# Side-chain replacements in a nanobody against a Geminicoccus BON domain protein

## The starting interface

The starting design is a nanobody modelled against a mostly helical surface of a BON domain-containing protein from Geminicoccus. All structures and binding effects described here come from computation, not experiment.

Target sequence: MSDEDRIRDEIASRMARSLDADAPQVQIDVVGDQVTLAGTVVSAKLRAQAEAVATGTPGVKFVVNNLRVAQEGTTGATG

Starting nanobody, numbered sequentially along the chain: QVQLQESGGGLVQPGGSLRLSCAASGFTDSILFERWYRQAPGEEREFVAFIIVFDGSTNYADSVKGRFTISRDNGKNTLYLQMNSLKPEDTAVYFCVANDEDGEESWGQGTQVTVSS

Structure prediction before any mutation:
């Protein structure tokens, strides 16, 4: 089991605990000590929380947050 | 906006203990996580410890693991660093840092810890 796999698994475990049902929205890629987060999350708060979890995980030095926030605010009903 | 004020630094002999405090005020409900960093003269700032406010999970630098404990009193919005078995290598200015939901990072002024005979 590589160090990258260990870090990825630890991030995933912490996200499941911290973000609960929202954790599966976050894709985690680890190369060395750099973590890249990708996917679409429902809010800017969740995007920030995901970055906090990755940042706080042992072995992580750099976090690239490529998470997108699904439409904030009201989308108009349209035909 | 969050304001941070550290306290508890001082001069201590090797093997001694100190407890640092960091009181947060302002828009503290938005704080996501907090950290302790330290900086010795002529060195880059070094990560020491990390805590997530909403779930209490922690992380430590290897150099302090087993000797330092980060904790937070959420009711008082106060971050702590219990430092045991202090070594001369721990001598530094210690900073608390808070990161909020909007990505804003707030730093305290720092408190000096000196470990020397």

From CDR1, Leu32 rests on target Ala48 and Gln49, and Phe33 on target Ala52. In CDR2, Phe50 covers target Thr55 and Gly56, Ile52 meets target Val53, and Phe54 lies against target Ser18 and Gln49. Asp55, Thr58 and Asn59 add hydrogen bonds, while Glu101 of CDR3 forms a salt bridge with target Lys45.

Each new design is made from the best one so far, called the parent, and compared with it. All replacements are in the nanobody.

## The flanks of the contact patch

With T58I+N59D, predicted binding is weaker. In the parent, Thr58 makes a backbone hydrogen bond with target Arg14, and Asn59 bonds to the backbone of target Gly56 while resting on that residue and Pro58. Aspartate lacks the amide donor of asparagine and may bring charge to a largely nonpolar spot. However, the design has no reliable pose, and the two effects cannot be separated.

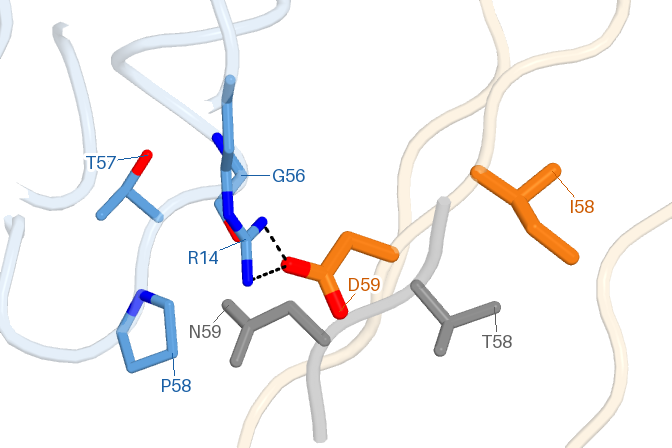
T58I+N59D near target Arg14, Gly56 and Pro58, with old side chains in gray, new ones in orange and target residues in blue. Only one of the repeated predictions is pictured each time, with dashes for its possible hydrogen bonds; a bond that most other predictions lack is treated as absent in the text.

L32Y reduces predicted binding. Leucine lies against target Ala48 and Gln49, whereas the tyrosine design finds no dependable placement. A rigid ring may be too long for a position so near the helix.

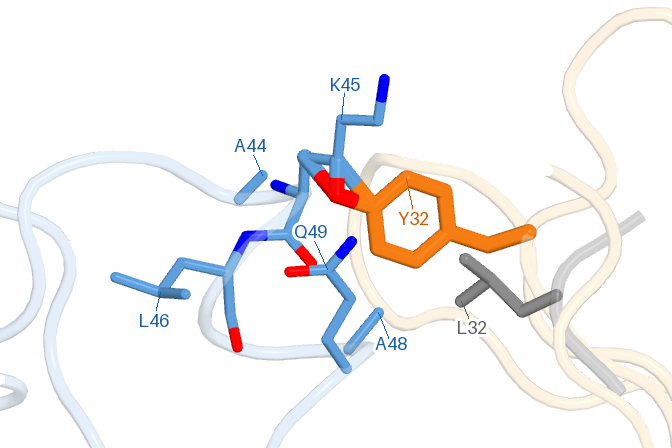
L32Y beside target Lys45, Ala48 and Gln49.

Predicted affinity decreases with F54L. The phenylalanine ring reaches both target Ser18 and Gln49, and without it the pose becomes uncertain. Leucine is still hydrophobic, so the loss may reflect its smaller, nonplanar surface.

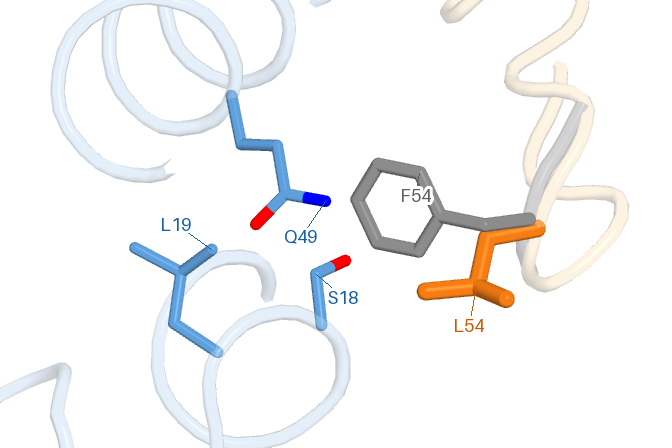
F54L laid onto the parent's pose, with target Ser18, Leu19 and Gln49.

The pair L32V+N59I gives weaker predicted binding. Valine shortens the side chain facing target Ala48 and Gln49, and isoleucine removes the hydrogen bond to target Gly56. No trustworthy pose shows what either does instead, so neither can be singled out.

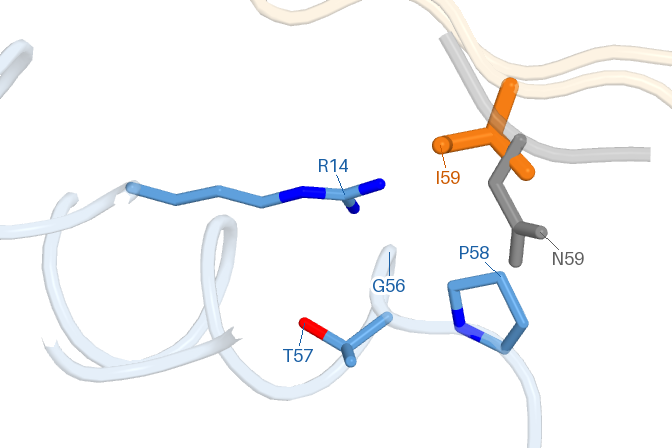
The N59I replacement near target Gly56, Thr57 and Pro58.

For L32W, predicted affinity decreases. Leucine's contacts with target Ala48 and Gln49 give way to an unresolved interface. Taken with the tyrosine result, this suggests that position 32 has little room for an aromatic ring.

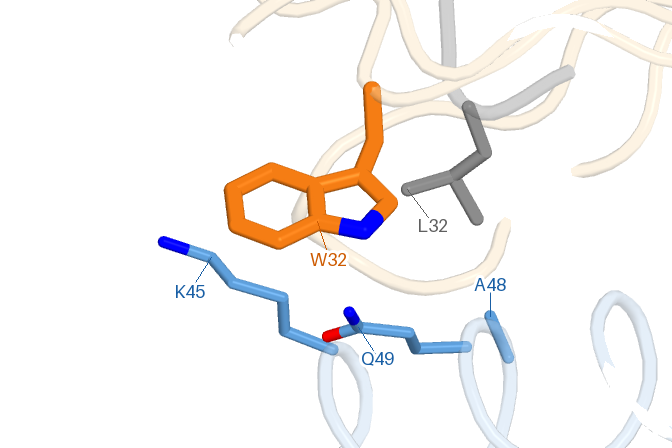
L32W beside target Lys45, Ala48 and Gln49.

Predicted binding is reduced by S30D+F54D, and the model cannot place the nanobody with confidence. Ser30 has no stable target contact in the parent, while Phe54 packs against target Ser18 and Gln49. Exchanging that ring for a small carboxylate is a plausible cause, although Asp30 may contribute.

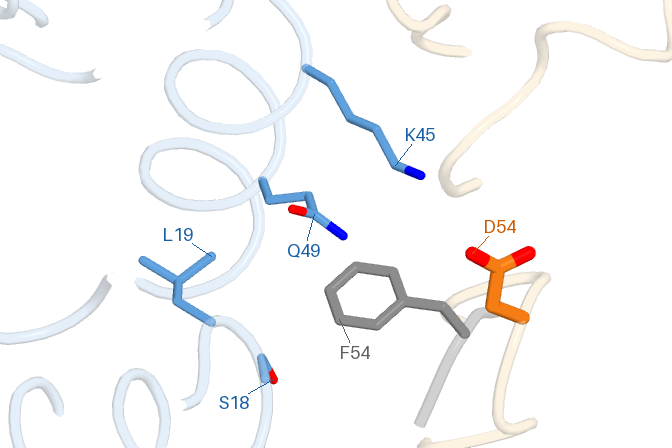
The F54D replacement among target Ser18, Leu19, Lys45 and Gln49.

## CDR2 and its neighbours in CDR1

F50L weakens predicted binding. Phe50 covers target Thr55 and Gly56, where the lack of a glycine side chain leaves the backbone exposed. A flat ring probably suits this surface better than branched leucine, whose design has no settled pose.

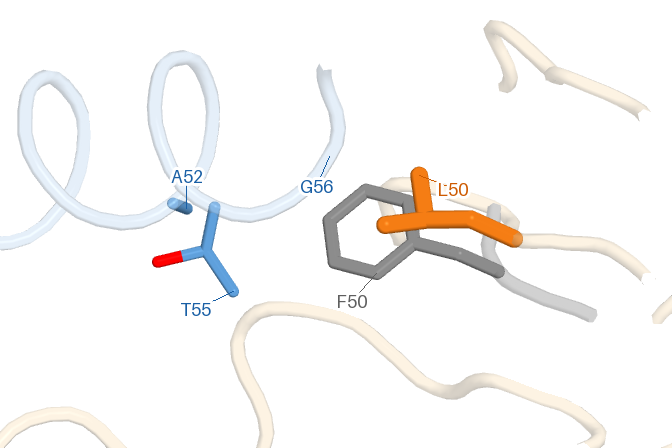
F50L near target Ala52, Thr55 and Gly56.

With F33M+D55Y, predicted affinity decreases. The pair removes both the ring on target Ala52 and the carboxylate that accepts a hydrogen bond from target Ser18. Methionine is more flexible than phenylalanine and tyrosine much bulkier than aspartate, so either could account for the uncertain pose.

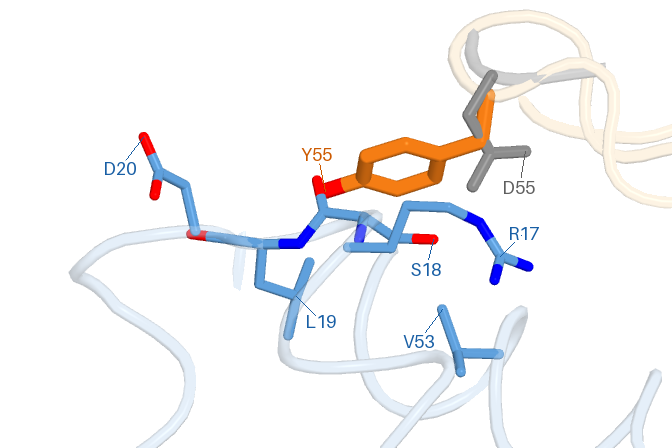
The D55Y replacement laid onto the parent's pose, near target Arg17, Ser18 and Leu19.

S57T makes predicted binding weaker and leaves the placement in doubt. Ser57 has no persistent contact with the target, so contacts do not explain this result. The added methyl group might disturb the shape of CDR2.

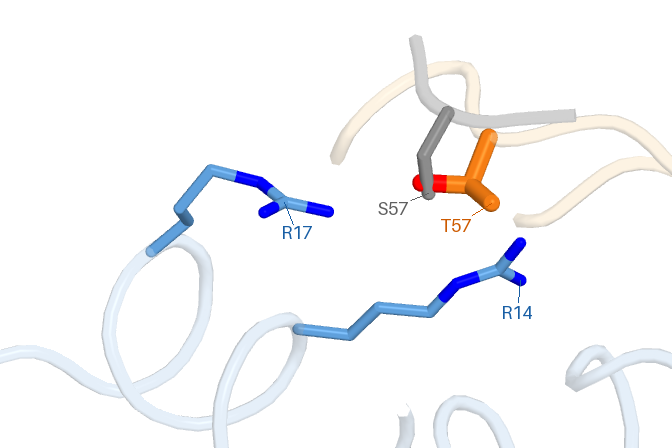
S57T with target Arg14 and Arg17.

Predicted binding is reduced for L32V+D55W. The side chain on target Ala48 and Gln49 shrinks, and a large indole takes the place of the aspartate bonded to target Ser18. No credible pose emerges. Both designs with an aromatic residue at position 55 fare poorly, but each carries a second replacement, and the parent remains the starting design.

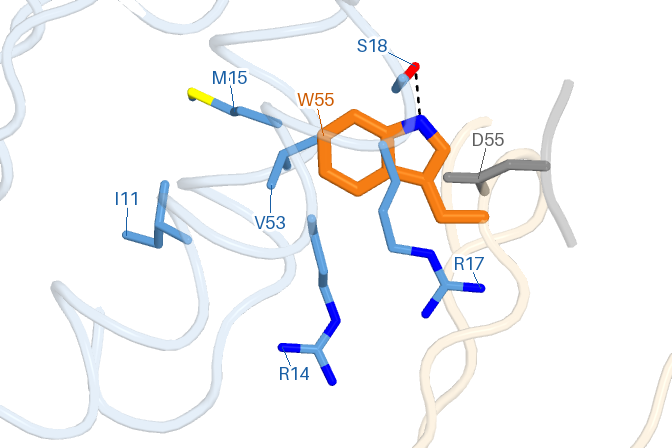
The D55W replacement near target Arg14, Met15, Arg17 and Ser18.

With L32V+N59L, predicted binding is stronger, and this design becomes the parent. Val32 keeps the contacts with target Ala48 and Gln49. Leu59 gives up the hydrogen bond but still rests on target Gly56 and Pro58, and the nanobody's Ile52 gains contact with target Ala52.

Neither replacement is tried alone, so the gain belongs to the pair. The earlier L32V+N59I design, however, differs only in having isoleucine at position 59. Hydrophobicity there is therefore not enough, and leucine, which branches farther from the backbone, may fit better against the target's glycine and proline.

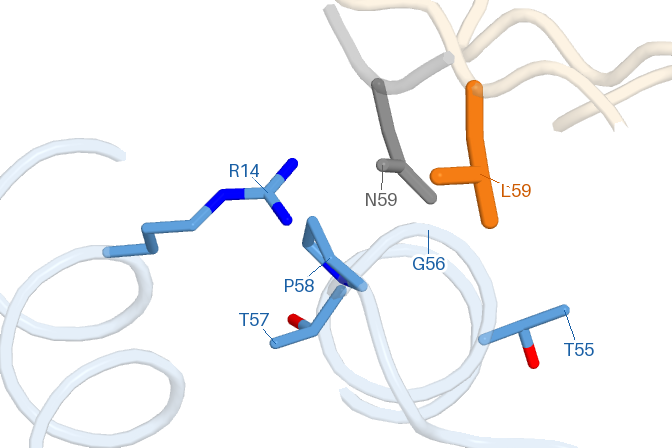
The N59L replacement near target Thr55, Gly56 and Pro58.

Predicted affinity decreases sharply with F33L. Phe33 lies over target Ala52, and the leucine design has no reliable pose. Because alanine projects so little from the helix, the nanobody may need a broad ring to fill the space above it.

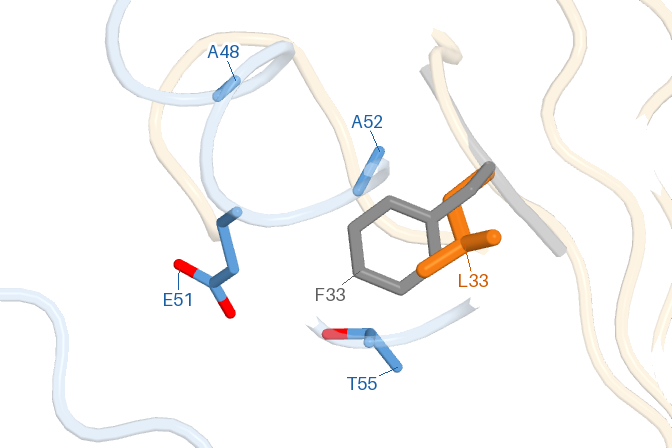
F33L laid onto the parent's pose, with target Ala48, Glu51, Ala52 and Thr55.

F54W improves predicted binding and is carried forward. In the parent, Phe54 touches target Ser18, Leu19 and Gln49. Tryptophan leaves Ser18, keeps Leu19 and Gln49, and extends to Ala52 and Val53 on the target helix. The larger ring seems to cover more nonpolar surface, which agrees with the earlier loss on shrinking this position to leucine.

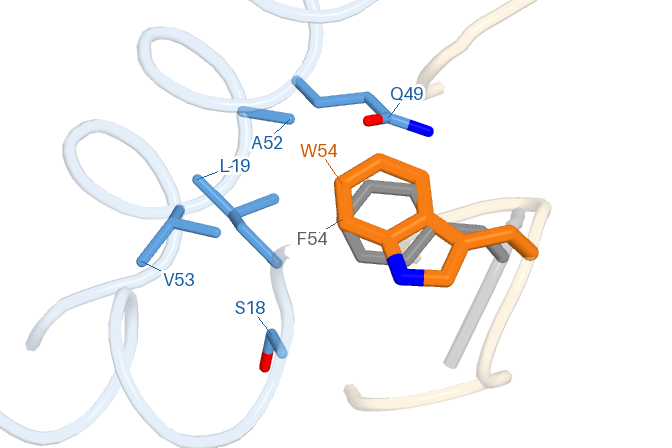
F54W among target Ser18, Leu19, Gln49, Ala52 and Val53.

## Charged positions in and around CDR3

R35L+E101L leaves predicted binding much weaker, with no dependable pose. In this parent, Glu101 packs against target Lys45, and leucine removes a negative charge from beside that lysine. Arg35 makes no stable target contact but might support the nanobody's own loops. Either replacement could be responsible.

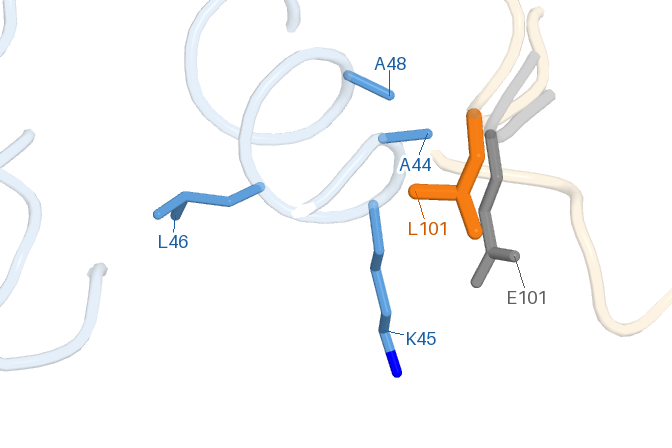
The E101L replacement laid onto the parent's pose, near target Ala44, Lys45 and Ala48.

Predicted binding is greatly reduced by E105D. Neither glutamate nor aspartate at this position holds a steady contact with the target, yet the nanobody adopts a different pose. Direct contacts offer no explanation, though the shorter side chain may alter the conformation of CDR3.

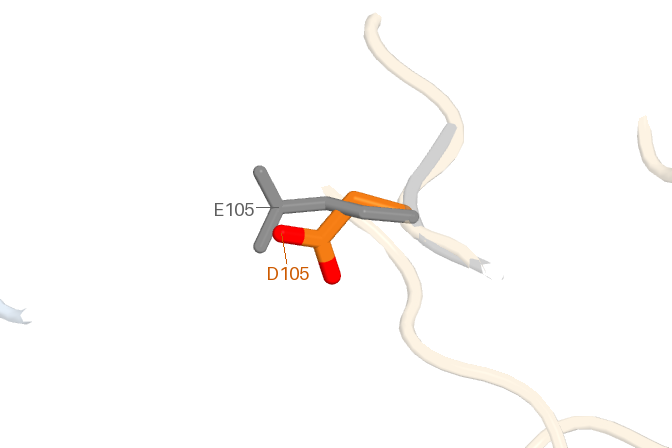
E105D with the parent nanobody laid onto the new pose, where no target residue is close enough to be drawn.

## The surface around target Ala52

Predicted affinity increases with F33Y, which passes into the parent. Tyrosine keeps a ring on target Ala52, and it also packs against and hydrogen-bonds to target Glu51. The nanobody's Phe50 loses a contact with target Ala52. The hydroxyl appears to add a polar anchor while preserving the flat surface that leucine lacks.

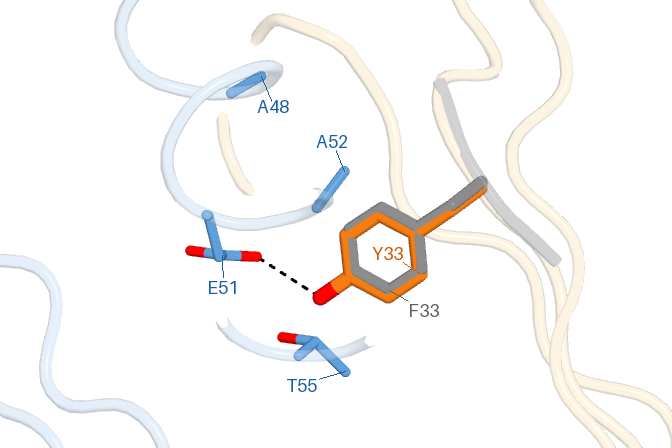
F33Y beside target Ala48, Glu51, Ala52 and Thr55.

The reversion W54F makes predicted binding far weaker. In the Tyr33 parent, Trp54 lies on target Gln49, Ala52 and Val53, whereas phenylalanine touches target Leu19 and Gln49. Tryptophan is thus favored with either ring at position 33, probably because it reaches the nonpolar face of the helix.

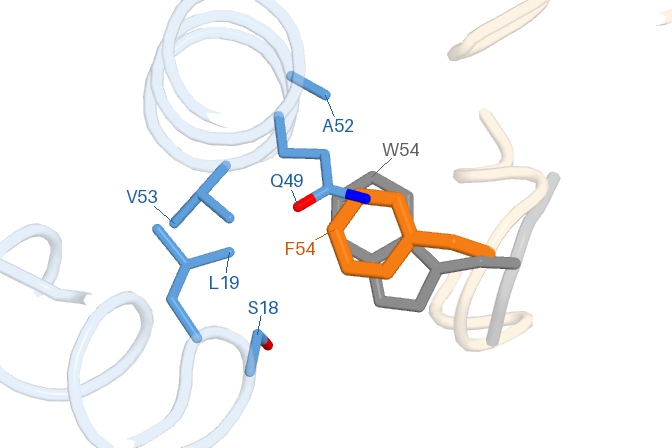
W54F among target Ser18, Leu19, Gln49, Ala52 and Val53.

## The assembled interface

The best design overall carries L32V+F33Y+F54W+N59L. Its predicted binding is much stronger than that of the starting design, although the modelled interface is only moderately confident.

Final nanobody: QVQLQESGGGLVQPGGSLRLSCAASGFTDSIVYERWYRQAPGEEREFVAFIIVWDGSTLYADSVKGRFTISRDNGKNTLYLQMNSLKPEDTAVYFCVANDEDGEESWGQGTQVTVSS

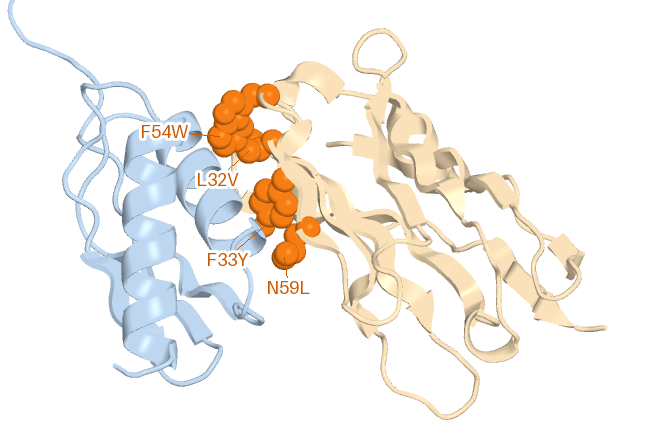
The whole final complex, with the target in pale blue, the nanobody in pale orange and side chains that differ from the start as orange spheres.

## What this target asks of a binder

The predictions favor close packing along the target surface from Lys45 to Pro58, centred on Ala52. Aromatic side chains carry much of this interface. Position 54 prefers tryptophan, which spans target Gln49, Ala52 and Val53. Position 33 prefers tyrosine, which covers target Ala52 and bonds to Glu51, and position 50 prefers phenylalanine over target Thr55 and Gly56. Leucine reduces predicted binding at all three.

Aliphatic residues suit the surrounding positions. Val32 against target Ala48 and Gln49 is favored in combination with Leu59 against target Gly56 and Pro58. The nanobody's Ile52, never varied, also rests on target Ala52. Glu101 is worth keeping beside target Lys45, although it is only tested in a pair.

The predictions argue against aromatic rings at position 32 and isoleucine in place of Leu59. On evidence from paired replacements alone, they also disfavor aspartate at 54 or 59 and bulky rings at 55. Positions without target contacts need care as well, since even the conservative replacements S57T and E105D weaken predicted binding.